# Substitutions in a nanobody designed against a ribosomal subunit interface protein

Target, from Candidatus Staskawiczbacteria: MNIIIKTKNLELTASLQEFIEEKIGGLKKFTKILQKDSSEGFFVEIGRETNHHRKGDIFRAEARVHLPQKTLVAVSEKDDLKRAIVEVKDELQQEIKKYKLKKTELLIRKQRKIDTL

Starting nanobody: EVQLVESGGGLVQPGGSLRLSCTASGMISSKFMLGWYRQAPGNQRELAATITSRNTLIYADSVKGRFTISRDKNTVYLQMNSLKPEDTAVYYCHLVDILGGDRYLSYWGQGTQVTVSS

Predicted structure:
Amino acid sequence: MNIIIKTKNLELTASLQEFIEEKIGGLKKFTKILQKDSSEGFFVEIGRETNHHRKGDIFRAEARVHLPQKTLVAVSEKDDLKRAIVEVKDELQQEIKKYKLKKTELLIRKQRKIDTL
Amino acid sequence: EVQLVESGGGLVQPGGSLRLSCTASGMISSKFMLGWYRQAPGNQRELAATITSRNTLIYADSVKGRFTISRDKNTVYLQMNSLKPEDTAVYYCHLVDILGGDRYLSYWGQGTQVTVSS
């Protein structure tokens, strides 16, 4: 399962890409069993926003993953790009856990139906 | 020493396709980034696409959806589809060798011209 990064208005350093691979790549273990065909991967967009306020940059991070029947998305804007990335990682992890729990409950219900003639 | 061998540039009409390749040879660590930057006349060199040794794909906003980067060991390919005149530039293969301990070595190819013109 790959990580796909899109950058906008910022330079992606090797250090930054390693940070993203660590944080977002850590989510792969939660989606491993859910992906059958093309999990096209985790999509990460990072960018520096030009804004109307002054002094200092605002950074936006977005992460999304396409799961069976659902796309999960998290977005954060911070004055520190790494903090924005950590926030989207944490939010996306929570959404993946909720998705897995719901899918497990549905499978249990289907098995009970099959067992009852 | 590390060497980068590029190929695949040329002249193409708008909407056309080209495929670039770059092979990195020499002593390269197990962690690296290998990909493509581009520079149009009068502009700064900018990222087009790069891929890591862990197969993370990285695209500039301007090329996402039209360009696809892929890797086979130390060879990377850039499939460029739906080419526009704005894609006209010299495309440079770029290797970042990641040595650990916050040490990085950067290598550049000689460049290959891509021209999108009717």

The site comprised the target's N-terminal strand and the adjacent helix bearing A14, Q17, E18 and E21. Initially, binder residues L57, Y59 and D61 paired with the strand through backbone hydrogen bonds, while side chains from all three CDRs met the helix.

Target residues are labelled as such below, and all others belong to the nanobody. Numbering is sequential along each chain. All structures and effects reported here were computed rather than measured.

## Round 1: R54->K

Swapped into the starting sequence, R54->K was predicted to impair binding severely. In CDR2, R54 had rested against target E21, and the variant could not be placed reliably. Lysine retained the positive charge, suggesting that arginine's reach or flat guanidinium group mattered.

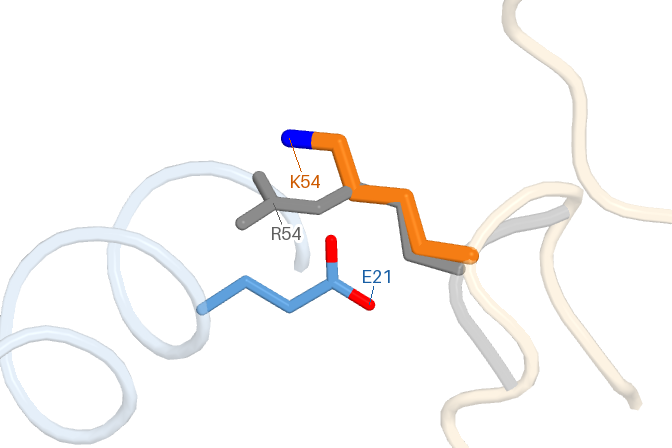
R54->K beside target E21, with the old side chain in gray, the new in orange and the target residue in blue. Throughout, dashed lines are the polar contacts of just the one model drawn; the text counts only contacts that most of the models share.

## Round 2: T56->L and L57->F

When T56->L and L57->F were introduced, the computed verdict was a large impairment. T56 had hydrogen-bonded to target E21 and touched target I3 and I5, while L57 had lain against target I4. No dependable complex emerged, possibly because of the lost hydroxyl or the added bulk in CDR2.

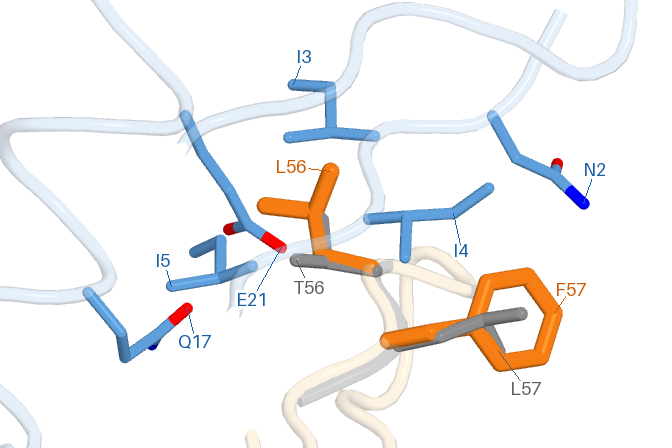
T56->L and L57->F overlaid on the earlier pose, near target I3, I4, I5 and E21.

## Round 3: T52->I and L57->K

Predicted binding after T52->I and L57->K was far worse than that of the parent sequence. Isoleucine could not reproduce the hydrogen bond from T52 to target E21, and lysine brought a charge beside hydrophobic target I4. Either substitution might explain why the variant lacked a well-defined binding mode.

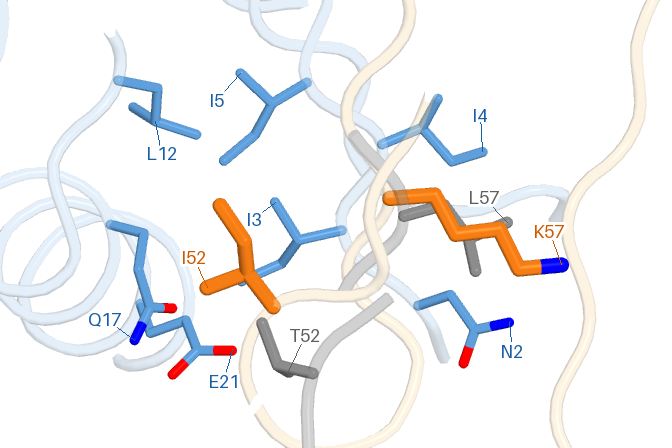
T52->I and L57->K overlaid on the earlier pose, near target I4, Q17 and E21.

## Round 4: R103->N

Modelled affinity for R103->N was severely compromised. This CDR3 arginine had made no persistent contact with the target, so the contacts did not explain why the nanobody's placement became uncertain.

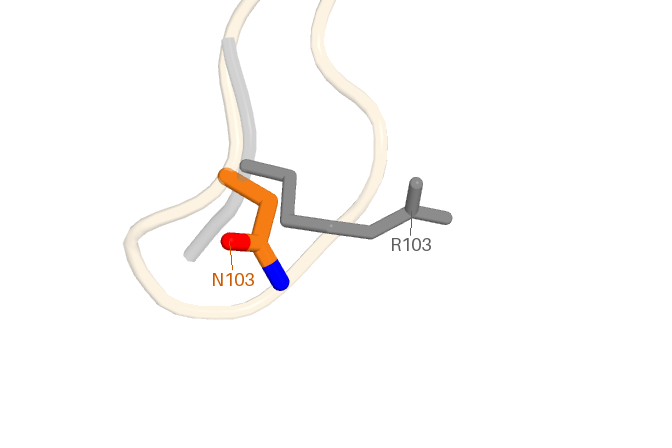
R103->N, with no target residue near enough to show.

## Round 5: L57->R

Grafting L57->R onto the parent sequence greatly loosened its predicted grip. L57 had formed backbone hydrogen bonds with target I3 and I5, and no convincing arrangement replaced that pairing. Arginine offers the same backbone groups, so its long, charged side chain was probably a poor neighbour for target I4.

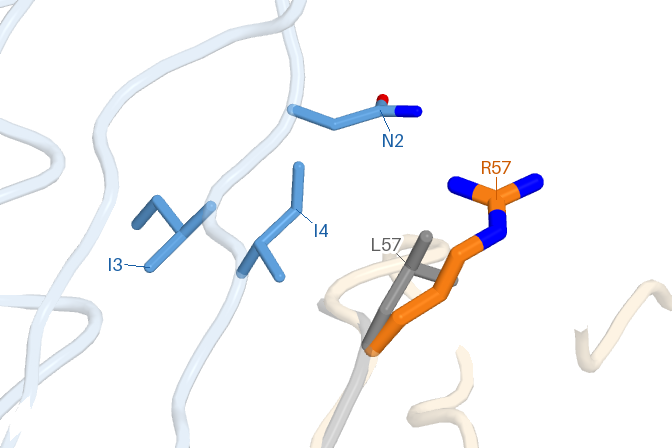
L57->R overlaid on the earlier pose, beside target N2, I3 and I4.

## Round 6: N55->D and Y104->D

With N55->D and Y104->D, predicted binding went up, and both entered the parent sequence. Position 55 only grazed target N2 and I3, before and after. In CDR3, Y104 had contacted target A14 and hydrogen-bonded to target E18, whereas D104 merely brushed target A14. These diminished contacts did not account for the gain, and the round did not separate the two substitutions.

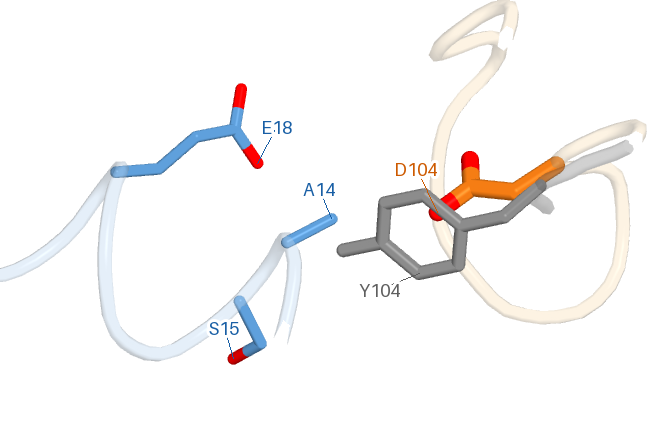
Y104->D near target A14, S15 and E18.

## Round 7: Y59->W

Placed in the new parent sequence, Y59->W sharply impaired modelled binding. Tryptophan kept the backbone hydrogen bonds to target I5 and T7 but lost tyrosine's packing against target I4, perhaps because the larger ring fitted poorly. Elsewhere, R54 gained a salt bridge to target E21, while K31 lost its own to target E18.

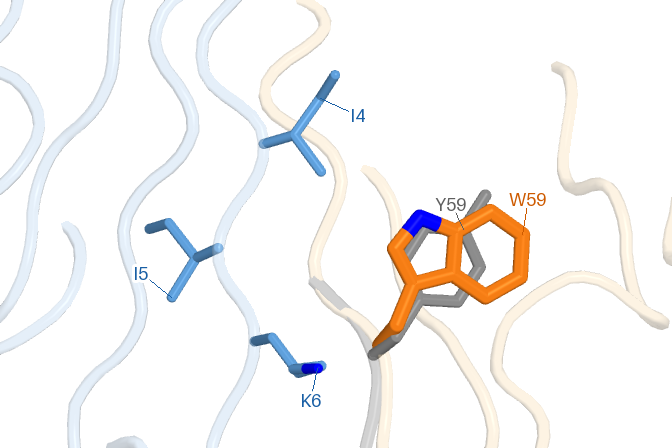
Y59->W beside target I4, I5 and K6.

## Round 8: D97->L

The computed verdict on D97->L was an improvement, and the substitution was carried forward. Neither residue at this CDR3 position engaged the target consistently. An indirect effect on loop conformation was possible, but the contacts offered no explanation.

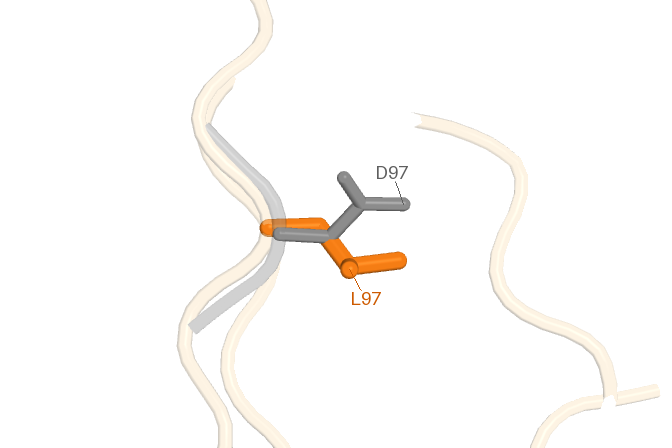
D97->L, with no target residue close enough to draw.

## Round 9: K31->R and F32->P

Binding after K31->R and F32->P was predicted to be better than that of the parent sequence, and both CDR1 substitutions were kept. The salt bridge from K31 to target E18 disappeared, and neither new residue held a steady contact.

Instead, the nanobody shifted along the strand. L57 now paired with target M1 and I3, and Y59 with target I3 and I5. Target Q17 gained hydrogen bonds from Y37 and T50 and packing from L47, which may have outweighed the lost contacts. Neither substitution could be credited alone.

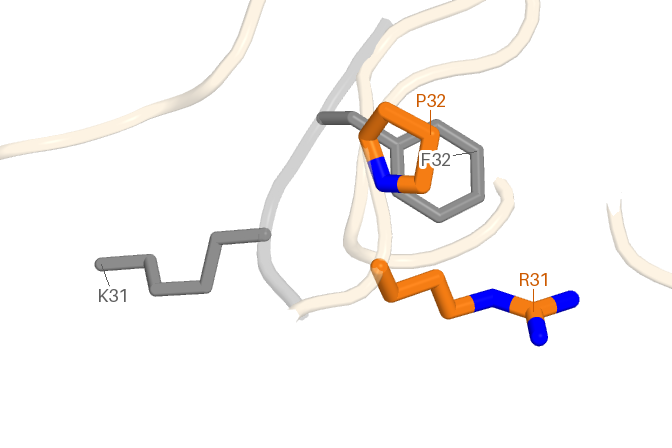
K31->R and F32->P, with the old binder overlaid on the new pose and no target residue within drawing range.

## Round 10: T56->A and Y59->I

Expected affinity with T56->A and Y59->I was heavily compromised. T56 had linked target M1 and I3 to target E21, and Y59 had paired with the strand. The nanobody moved, leaving neither replacement in stable contact, and L47 and D61 lost their packing against target Q17 and K6, respectively.

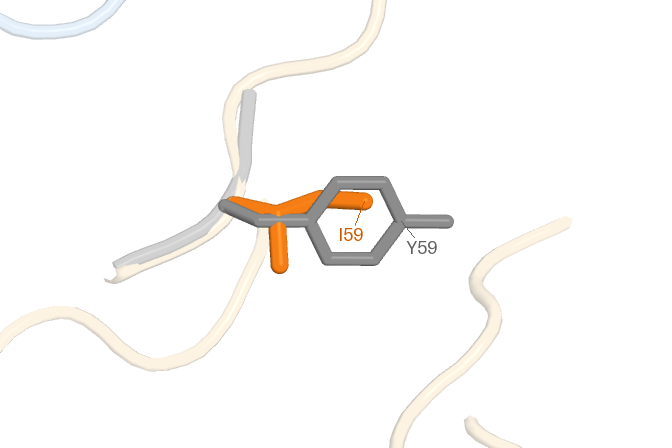
Y59->I, with the old binder overlaid on the new pose and no target residue near enough to show.

## Round 11: D104->Y

Restoring tyrosine through D104->Y greatly weakened the predicted grip of the parent sequence. D104 had sat near target E18, a normally repulsive pairing, yet the reversion yielded no reliable complex. This supported aspartate over tyrosine in the current background, although the contacts did not reveal why.

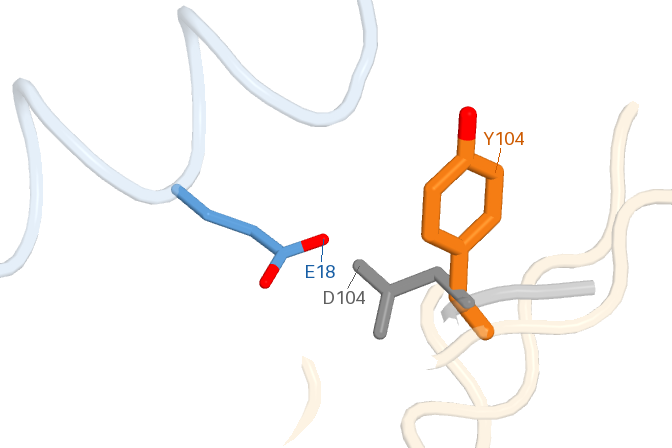
D104->Y overlaid on the earlier pose, beside target E18.

## Round 12: T56->I and Y59->T

When T56->I and Y59->T were made, computed binding went down steeply. T59 preserved the strand contacts and added a hydrogen bond to target N2. I56 retained threonine's packing but not its hydrogen bond to target E21, and M33 parted from target A14. The missing hydroxyl at position 56 was a plausible cause, though it was not tested alone.

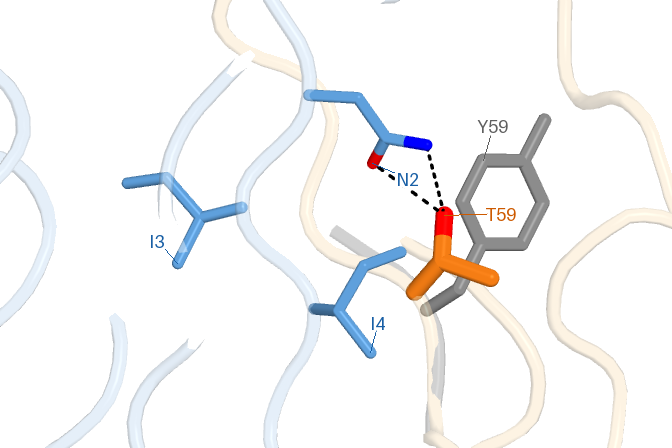
Y59->T beside target N2, I3 and I4.

## Round 13: L57->G and Y59->Q

Swapped into the parent sequence, L57->G and Y59->Q strongly impaired predicted binding. Backbone pairing survived at both positions, but glycine gave up leucine's contact with target N2 and may have made the strand more flexible. L47 and T50 released target Q17. New contacts from S53 and R54 to target E18, and from I98 to target A14, apparently did not compensate.

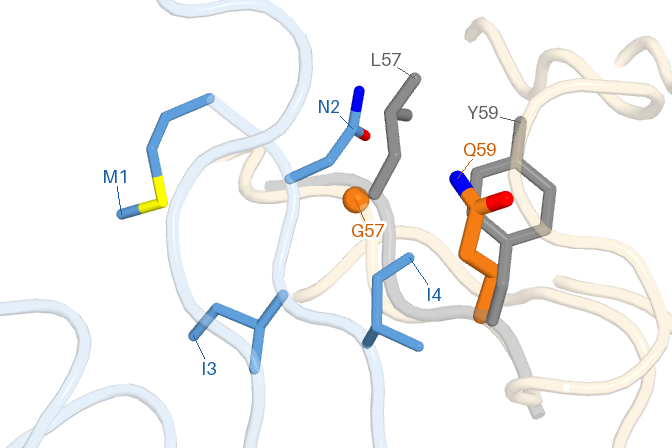
L57->G and Y59->Q alongside target M1, N2, I3 and I4.

## Round 14: Y59->H

On introducing Y59->H, the computed verdict was essentially no change, and the parent sequence kept tyrosine. Histidine maintained the backbone pairing and exchanged packing against target I4 for a hydrogen bond to target N2, while T50 lost its bond to target Q17. These changes may have roughly balanced.

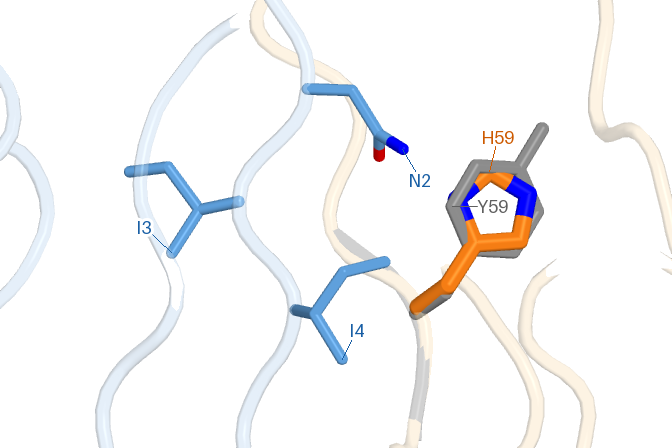
Y59->H beside target N2, I3 and I4.

## Round 15: Y59->V

Modelled binding after Y59->V was on par with that of the parent sequence, which was retained. Valine, well suited to strands, preserved both the backbone pairing and the contact with target I4, suggesting that an aromatic ring was dispensable. M33 gained contact with target E18, and the bond between T50 and target Q17 was again lost.

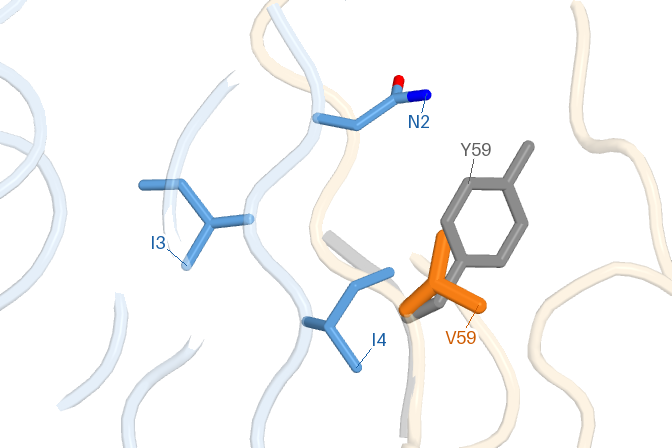
Y59->V beside target N2, I3 and I4.

## Round 16: T52->E and R54->W

Predicted affinity for T52->E with R54->W was severely compromised. T52 had hydrogen-bonded to target E21, and R54 had formed a salt bridge with it. The variant had no trustworthy placement, plausibly because it removed a positive charge and added a negative one beside that carboxylate.

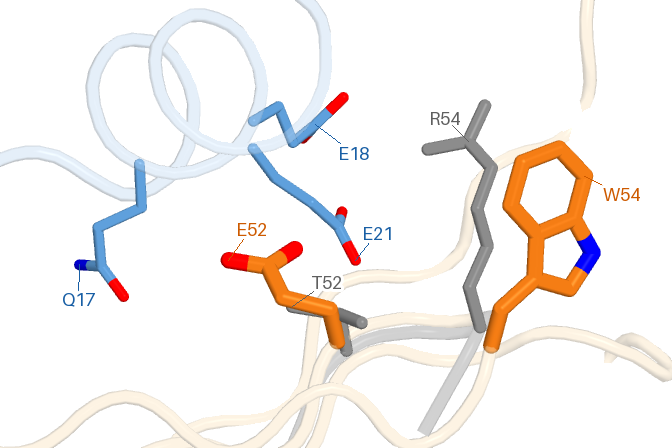
T52->E and R54->W overlaid on the earlier pose, near target Q17, E18 and E21.

## Round 17: T52->N

Grafting T52->N onto the parent sequence loosened its modelled grip considerably. Asparagine kept threonine's interactions with target E21 and also hydrogen-bonded to target E18, which M33 now touched as well. However, L47 and I58 both lost contact with target Q17, suggesting that this packing was worth more than the added polar interaction.

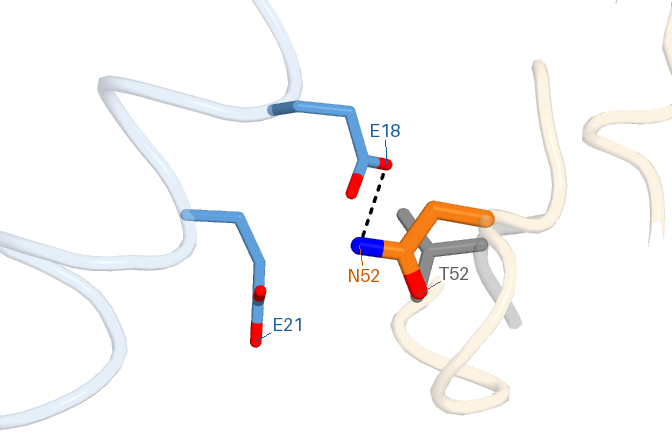
T52->N beside target E18 and E21.

## Round 18: I58->Q

With I58->Q, expected binding fell sharply. In CDR2, I58 had nestled between target I5 on the strand and target Q17 on the helix. The variant could not be positioned with confidence, probably because a flexible, polar side chain suited this partly hydrophobic space poorly.

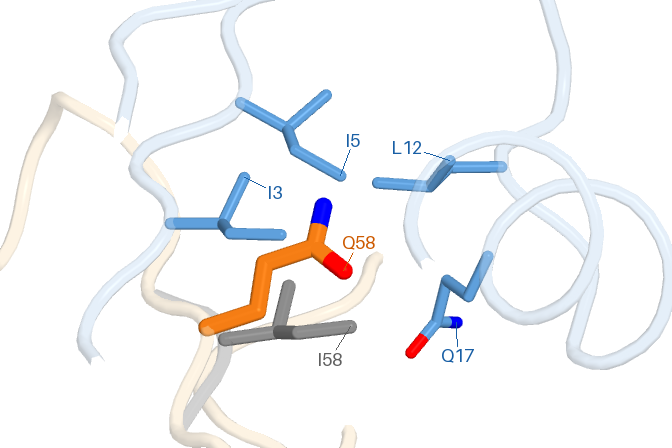
I58->Q overlaid on the earlier pose, near target I3, I5, L12 and Q17.

## Final design and preferences of the target

The best design emerged from round 9 and carried K31->R, F32->P, N55->D, D97->L and Y104->D. Its interface was modelled with confidence, and its predicted binding was far better than that of the starting nanobody.

Final sequence: EVQLVESGGGLVQPGGSLRLSCTASGMISSRPMLGWYRQAPGNQRELAATITSRDTLIYADSVKGRFTISRDKNTVYLQMNSLKPEDTAVYYCHLVLILGGDRDLSYWGQGTQVTVSS

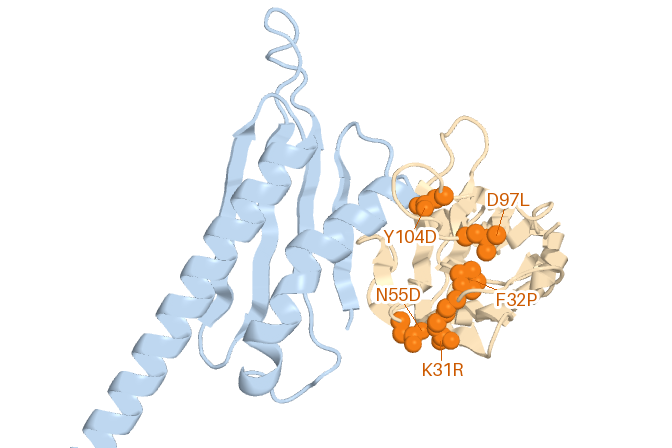
The final complex, with the target in pale blue, the binder in pale orange and side chains that differ from the start as orange spheres.

The predictions favored a binder that paired with the target's N-terminal strand through the backbone of positions 57, 59 and 61. Leucine at 57 and isoleucine at 58 supplied hydrophobic packing, while position 59 accepted tyrosine, histidine or valine. On the helix, the preferred arrangement surrounded target E21 with small hydroxyl-bearing side chains at 52 and 56 and arginine at 54. Target Q17 was held by packing from M33, L47 and I58 and by hydrogen bonds from Y37 and T50, the last of which appeared expendable.

The predictions disfavored asparagine at 52, lysine at 54, arginine at 57, glutamine at 58, tryptophan at 59, asparagine at 103 and a return to tyrosine at 104, each in the background tested. Every pair that removed the hydroxyl at 52 or 56 also fared poorly. The predicted gains came from keeping the contacting CDR2 side chains intact and substituting peripheral positions, where the new residues themselves touched the target little or not at all.